# Designing a minibinder for a Flavobacterium YdhG-like protein

The target is a YdhG-like domain-containing protein from Flavobacterium.

Target sequence: MSNPQKIKFKSVADFLKSLPSGEWEIVELLRELIFETVPEVNERLAYNVPFFYRNRRLAFIWPASVPWGNIKEGVALGFMHGNALLEMGAKPGSKVVRIVFKSVAEVDRDLVRQLLYEAVQNDNQFGKA

Starting binder sequence: MTEEEFIEHVRSLSPEEKEEVYDQLRDAEDLVEEMGPVGFFIGDIAFILRKDGDYYIISDSNGTPLISLKKPEFLDEIEEIVRN

This is the structural model for those sequences.
């Protein structure tokens, strides 16, 4: 198998420019909700997609158009340290969990805010400040 | 590339790049379990992180295996490189 990611995005802005409009809309909504809910996060690229750092990496956004990630359509919002609202569907033995949105209409803003609040609580266990 | 060449590549990185490598490798197993194989960069060089049976493997961009993460001291070695 070979890595289909041949070009490293130099910035989140470059990442955003790469997206089809359908994915772009979802990504921007999720970024808005993340910055609104957790204003202290630092956004950096990892795996050529945005990761969000507080004490450690707590969340990421992974669109299907950025290989890999095993996402056939839409945009994943992922959490690095579990999330109780999602874990009933989580794979056994995994602490990374995700939810995939195929359109802006699928994004339940109140649910996403709740997911982010729990992600912050899980990240607090790594706190240094 | 060999395991030794991989380690030397990591040693040549800036302090910020070394910290990112450590963060990526610390979370690697959990990420691969959920997302499947993932591509990533160390500096400007592309690699693949994947599971092969009971092993977590870093491969070059063509899929040639370089390093198995089964070695229990590997993350400790990377952490030492990052901290020094």
């Amino acid at each position: 198998m070979s890595n289909p990611q041949k070009i490293k995005f130099k910035s989140v802005a470059d990442f955003l420019k790469s997206l089809p409009s359908g994915e772009w809309e979802i990504v921007e909504l999720l970024r808005e909700l993340i910055f609104e809910t957790v204003p202290e996060v630092n956004e950096r690229l990892a795996y050529n997609v945005p990761f969000f750092y507080r004490n450690r990496r707590l969340a990421f956004i992974w669109p299907a158009s950025v290989p890999w990630g095993n996402i056939k359509e839409g945009v994943a919002l992922g959490f690095m340290h579990g999330n109780a609202l999602l874990e009933m569907g989580a794979k056994p033995g995994s602490k990374v969990v995700r939810i995939v949105f195929k359109s802006v209409a699928e994004v339940d803003r109140d649910l996403v805010r709740q997911l982010l609040y729990e992600a912050v609580q899980n990240d607090n266990q790594f706190g240094k400040a | 590339m060999t395991e030794e060449e991989f380690i030397e590549h990591v040693r040549s990185l800036s302090p910020e790049e070394k910290e990112e490598v450590y963060d990526q490798l610390r979370d690697a197993e959990d990420l691969v379990e959920e997302m499947g194989p993932v591509g990533f960069f160390i500096g400007d060089i592309a690699f693949i992180l994947r599971k092969d049976g009971d092993y977590y493997i870093i491969s070059d961009s063509n899929g040639t295996p370089l390093i198995s993460l089964k070695k229990p001291e590997f993350l400790d070695e990377i952490e030492e490189i990052v901290r020094n």

Nothing here was measured in an experiment: all structures and binding effects are computational predictions.

1. Q: Does L31Y+E34L+F41Y make the starting design bind better? A: No, predicted binding is far worse. In the starting binder, L31 rests against target Y47 and F60, E34 forms a salt bridge with target R98, and F41 lies along target Q5, I7 and K8. The variant cannot be placed reliably, so crowding at position 31 and loss of the charge pair are only possible causes.

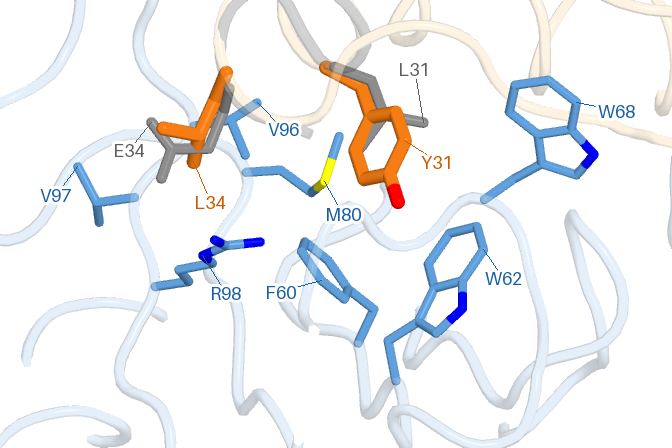
L31Y and E34L near target F60, W62, M80 and R98, with old side chains gray, new ones orange and target residues blue. Here and below, any dashes link polar atoms that lie close in one sampled model; the text goes by what most predictions agree on, which may be fewer bonds.

2. Q: Is E20D+L31K+G39D a gain or a loss? A: A large predicted loss, with no dependable binding position. Binder E20 and G39 have little contact with the target to begin with, whereas L31 sits against its aromatic Y47 and F60. A charged lysine there is plausibly costly, though the other substitutions may contribute.

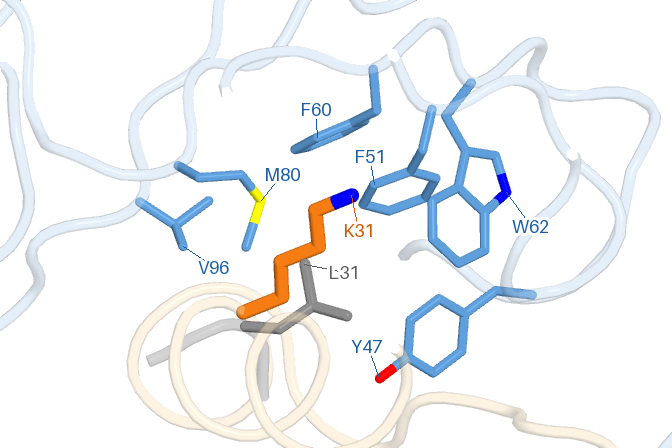
L31K, laid onto the earlier design's pose, among target Y47, F51, F60 and M80.

3. Q: Does binding go down after F41I+R50A? A: Yes, it is predicted to fall. On the binder's first strand, isoleucine keeps the phenylalanine's contacts with target I7 and K8 but misses Q5. On the second, alanine gives up the arginine's contact with target M1. Binder G43 also loses its backbone hydrogen bond to target K8, suggesting a looser hold on the target's N-terminal stretch.

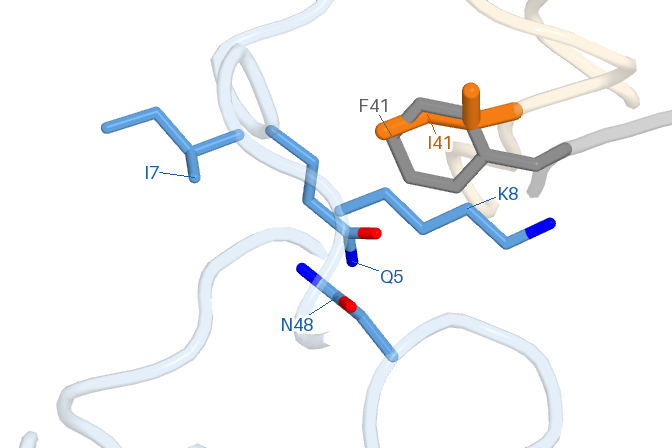
F41I beside target Q5, I7, K8 and N48.

4. Q: Does G39N+N62H improve binding? A: No, predicted binding stays about the same, and the starting design remains the running best. Where glycine only grazes the target, binder N39 meets target N3 and Q5 and hydrogen bonds to the latter. Binder loop position 62 stays peripheral. The new bond may merely replace one made with water.

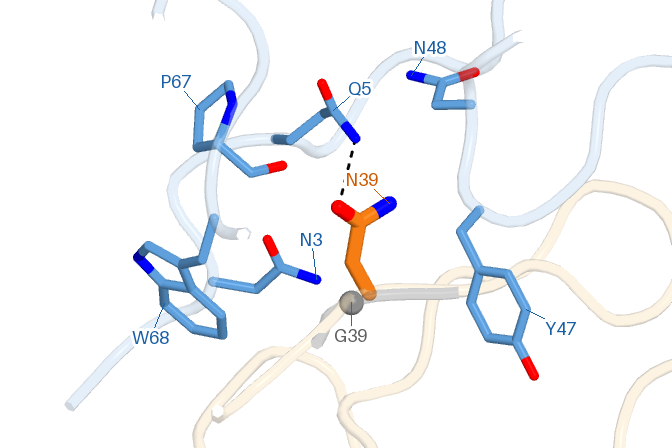
G39N near target N3, Q5, Y47 and W68.

5. Q: Would D30N+E34Q+F40Y count as a gain or a loss? A: A large loss in the prediction, which finds no convincing complex. Two acids on the binder's second helix become neutral amides, including E34, the partner of target R98. Binder F40, which leans on target Y47, acquires a hydroxyl. Either the missing salt bridge or the more polar ring could be responsible.

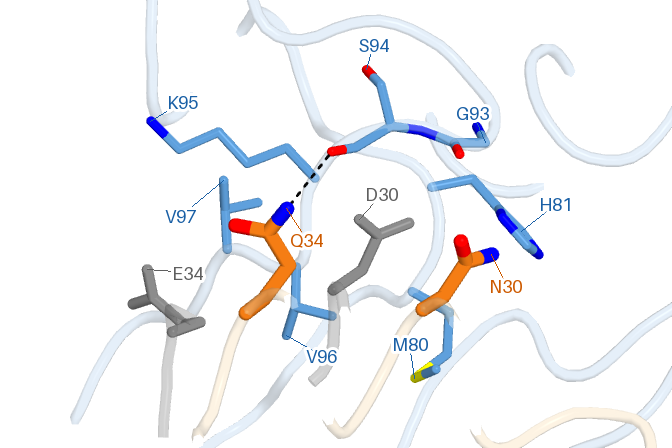
E34Q and D30N near target M80, S94, K95 and V96.

6. Q: After E34W+G43D+F47H, does binding weaken? A: Yes, the computed binding is weaker. Tryptophan spreads over target S94, V96 and R98 but cannot supply the glutamate's salt bridge. Backbone hydrogen bonds from binder positions 43 and 47 to target K8 and N3, respectively, also disappear. The added bulk apparently fails to repay these polar losses.

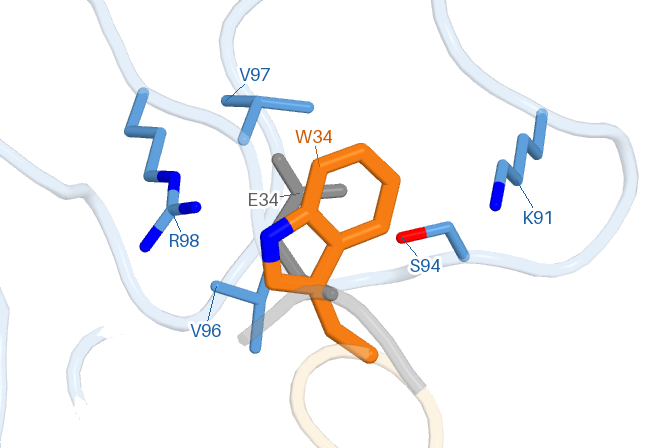
E34W beside target K91, S94, V96 and R98.

7. Q: Does M35Q+P37M+G39H help the binder hold the target? A: No, it is predicted to bind worse. Binder M35 nestles among target F60, W62, G69 and R98. Glutamine hydrogen bonds to target R98 and the W68 backbone, but leaves F60. Binder M37 keeps target W68 and loses M1, while binder H39 bonds to the target's Q5 backbone. New hydrogen bonds seem a poor trade for nonpolar contact here.

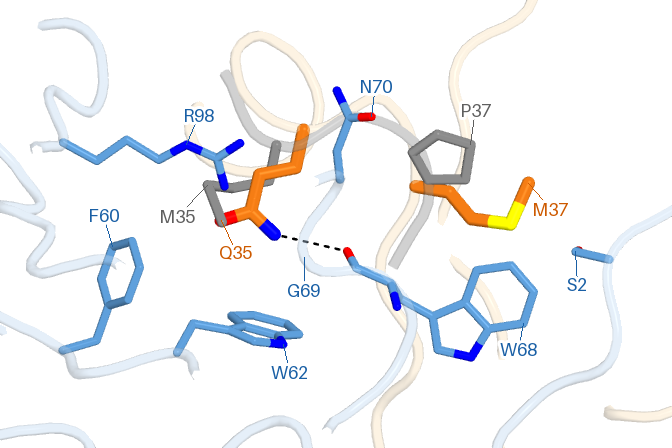
M35Q and P37M near target F60, W62, W68 and R98.

8. Q: Is M35A+G43T a gain or a loss for binding? A: A large computed loss, and the binder's placement becomes uncertain. Alanine removes most of the side chain that reaches target F60 and W62. Threonine may also restrict the binder loop whose backbone bonds to target K8, and the two effects cannot be separated.

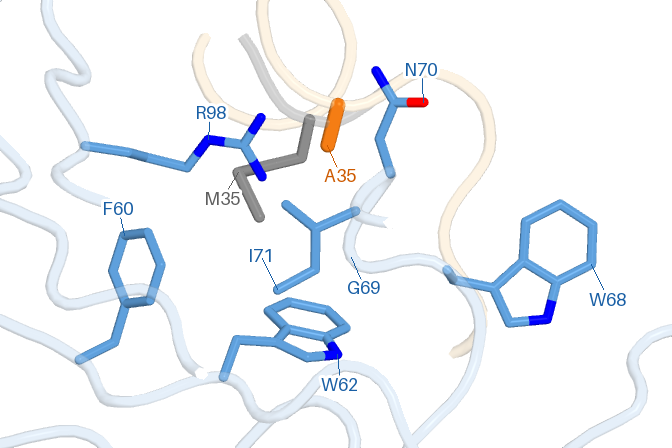
M35A facing target F60, W62, G69 and R98.

9. Q: Does binding drop with E34K+N62Q? A: Yes, a drop is predicted. Lysine still touches target V96 but loses the salt bridge to R98, while binder position 62 remains marginal. Putting a positive charge near the target's arginine is the likelier cause. The starting design is still the running best.

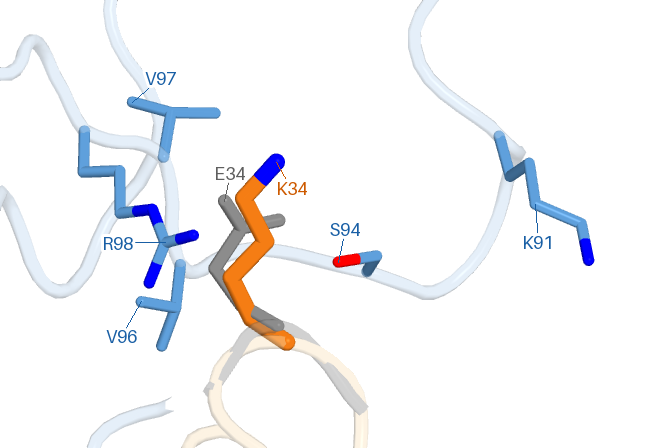
E34K near target K91, V96 and R98.

10. Q: Does A28G+D30A make the binder bind better? A: Yes, predicted binding goes up, and both substitutions enter the running best. Binder position 28, previously without a lasting contact, makes a backbone hydrogen bond to target Y47, while position 30 still only skims the surface. Binder L31 now reaches target M80 and V96, and binder E20 pairs with target R57, although some packing against target R98 and I7 goes. Smaller side chains may let the helix settle closer.

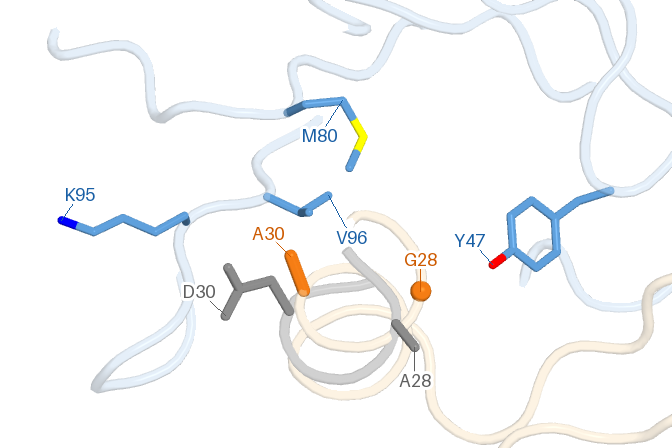
D30A and A28G near target Y47, M80, K95 and V96.

11. Q: Is adding E33Q+P37Y+F41Q a gain or a loss? A: A large predicted loss against the new running best. Binder position 33 loses its backbone hydrogen bond to target K91. Tyrosine keeps the proline's contact with target W68 but not M1, and glutamine still meets target K8. Giving up a rigid loop proline and an aromatic strand residue may cost more than these contacts suggest.

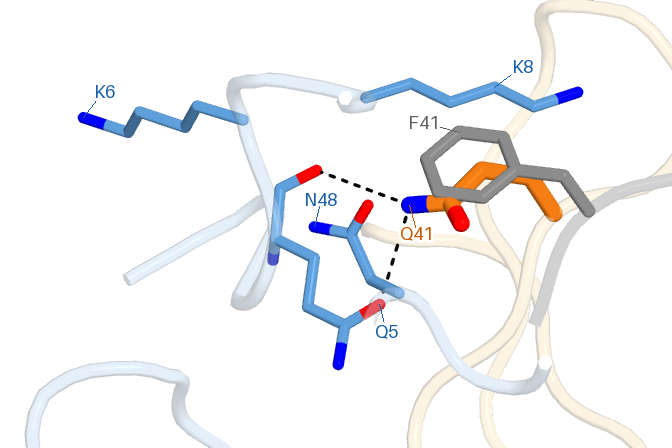
F41Q beside target Q5, K6, K8 and N48.

12. Q: Does binding go down after E20K+R26K+A30D? A: Yes, steeply in the prediction. Reversing the charge at binder position 20 breaks the salt bridge to target R57. Binder K26 avoids the arginine's like-charge encounter with target R56, but also loses that contact. With aspartate back at 30, binder G28 no longer bonds to target Y47, hinting that the substitutions together unseat the helix.

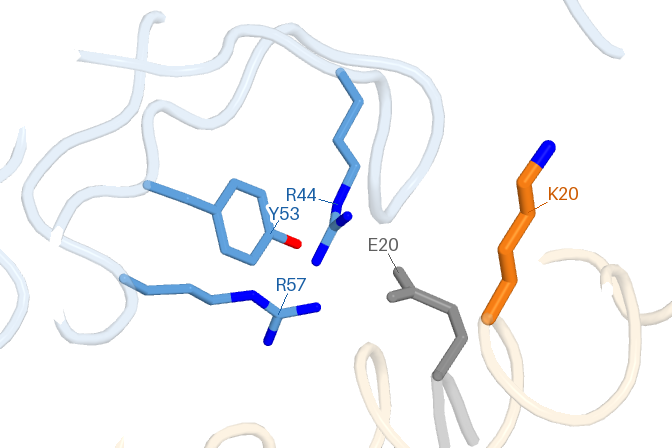
E20K near target R44, Y53 and R57.

13. Q: Does E34K+F41Y strengthen binding? A: No, modelled binding is far worse. Tyrosine keeps the contact with target K8 and adds hydrogen bonds to the target backbone at Q5 and K8. Lysine, however, lies against target R98 where glutamate made a salt bridge. As in variant 9, charge repulsion is a reasonable suspect.

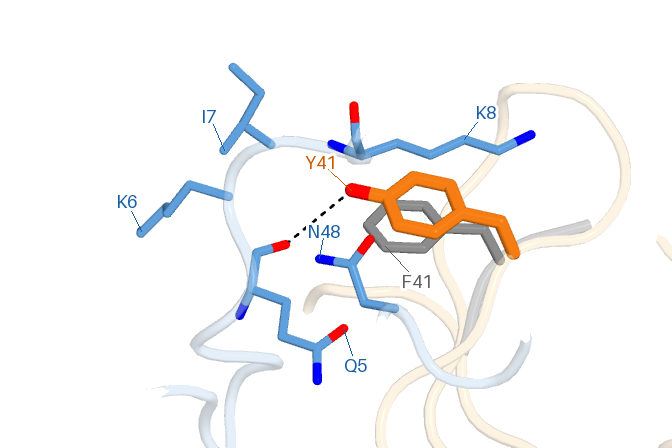
F41Y alongside target Q5, K6, I7 and K8.

14. Q: Would E20D+L25R+L31F be a gain or a loss? A: A large loss, as computed. Phenylalanine keeps the leucine's partners and adds target W62, while binder R25 makes no lasting contact. Yet both the shortened acid at binder position 20 and binder D27 lose their salt bridges to target R57, and binder G28 loses its bond to target Y47. The larger ring may wedge the helix away.

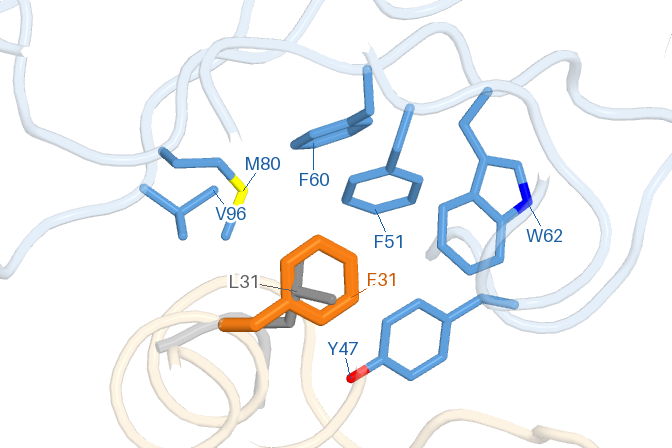
L31F among target Y47, F51, F60, W62, M80 and V96.

15. Q: Does binding fall with L25H+D44S? A: Yes, it is predicted to fall sharply. Binder L25 and D44 only brush target Y47 and K8, respectively, and those faint contacts vanish, which hardly explains so large an effect. The cause may be indirect, since binder D27 lets go of target R57 and binder G28 of target Y47.

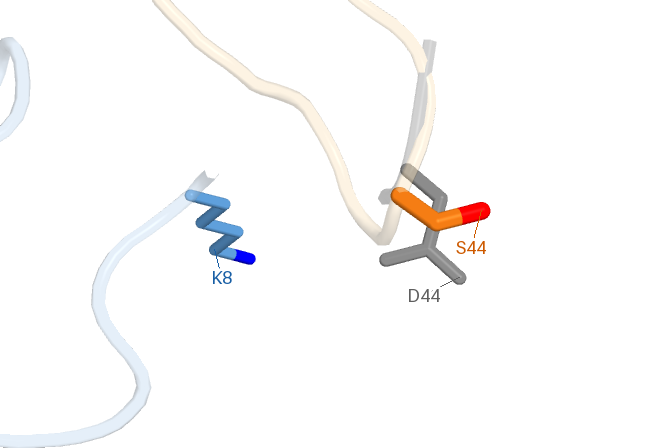
D44S near target K8.

16. Q: Does V38L+G39L+G43E improve binding? A: Yes, predicted binding rises, and all three join the running best. Binder L38 keeps target Y47 and exchanges W68 for W62, while binder L39 covers target W68, which glycine scarcely reached. Binder E43 preserves the backbone hydrogen bond to target K8 and brings a complementary charge. Fuller coverage of the aromatic rings plausibly outweighs the contacts lost at target M1 and N3.

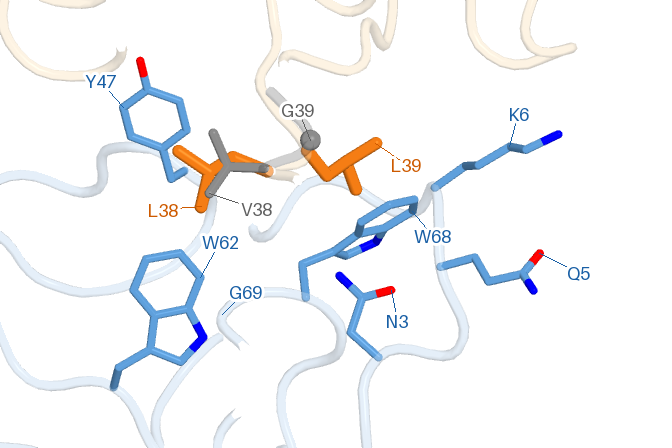
V38L and G39L near target Y47, W62 and W68.

17. Q: Is L38M+F40L a gain or a loss? A: A large predicted loss. Methionine retains the leucine's contacts with target Y47 and W62, but binder position 40 no longer holds against target Y47. This suggests that the phenylalanine ring matters, though the more flexible methionine could share the blame.

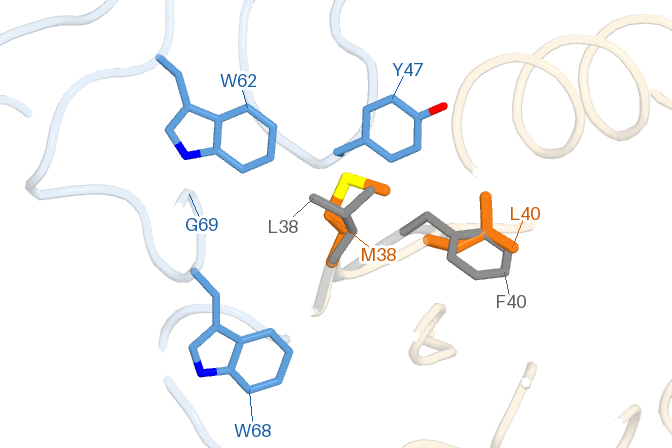
L38M and F40L beside target Y47, W62 and W68.

18. Q: After L31A+L39M+K71R, does binding go down? A: Yes, predicted binding is far lower. Binder L31 spans target Y47, F51, F60, M80 and V96, whereas alanine reaches only V96. Binder M39 keeps target W68 and adds K6, and binder position 71 stays out of the interface. An underfilled hydrophobic patch is the most likely explanation.

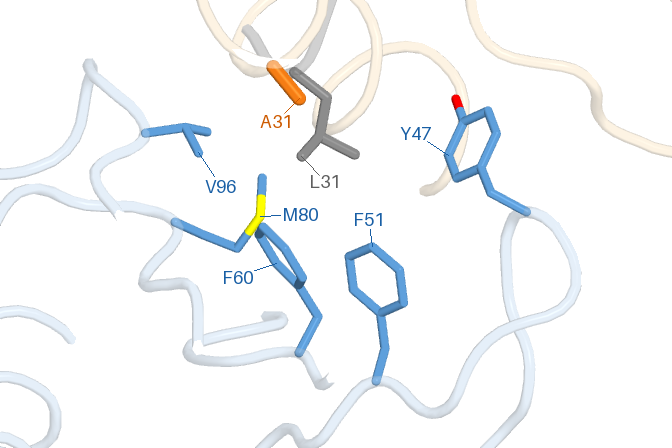
L31A facing target Y47, F51, F60, M80 and V96.

The best design overall is variant 16, which carries A28G+D30A+V38L+G39L+G43E. Its interface is modelled with confidence, and it is predicted to bind far better than the starting design.

Final binder sequence: MTEEEFIEHVRSLSPEEKEEVYDQLRDGEALVEEMGPLLFFIEDIAFILRKDGDYYIISDSNGTPLISLKKPEFLDEIEEIVRN

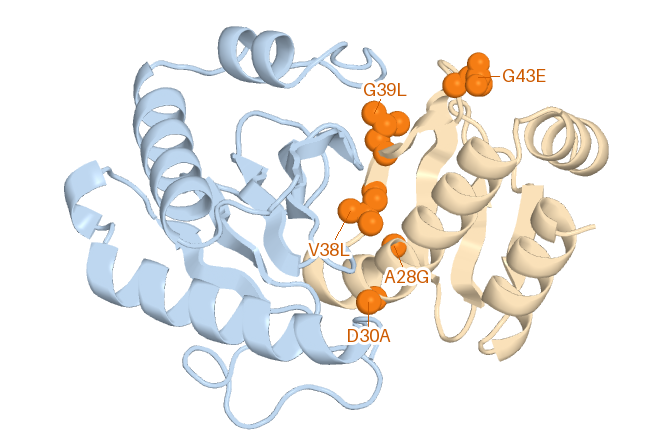
The whole final complex, with the target pale blue, the binder pale orange and side chains that differ from the start shown as orange spheres.

So what does this target want? Substitutions always came in groups, so preferences at single positions are inferences. The predictions favor a nonpolar center fitted to target Y47, F60, W62 and W68. The binder's second helix supplies a medium-sized leucine at 31 and a long methionine at 35, followed by proline at 37, leucines at 38 and 39, and phenylalanine at 40. Small residues at binder positions 28 and 30 appear to help the helix backbone bond to target Y47.

Around that center, the predictions favor acids facing the target's basic residues: binder E20 and D27 at target R57, binder E34 at target R98, and binder D44 at target K8, which binder F41 and the E43 backbone also hold.

They disfavor variants that remove or reverse those charges, make binder position 31 larger, smaller or charged, shrink position 35 or make it polar, or replace F40 or F41. Even binder L25, at the edge of the interface, seems worth keeping. Extra hydrogen bonds are not predicted to make up for losing the nonpolar fit or the salt bridges.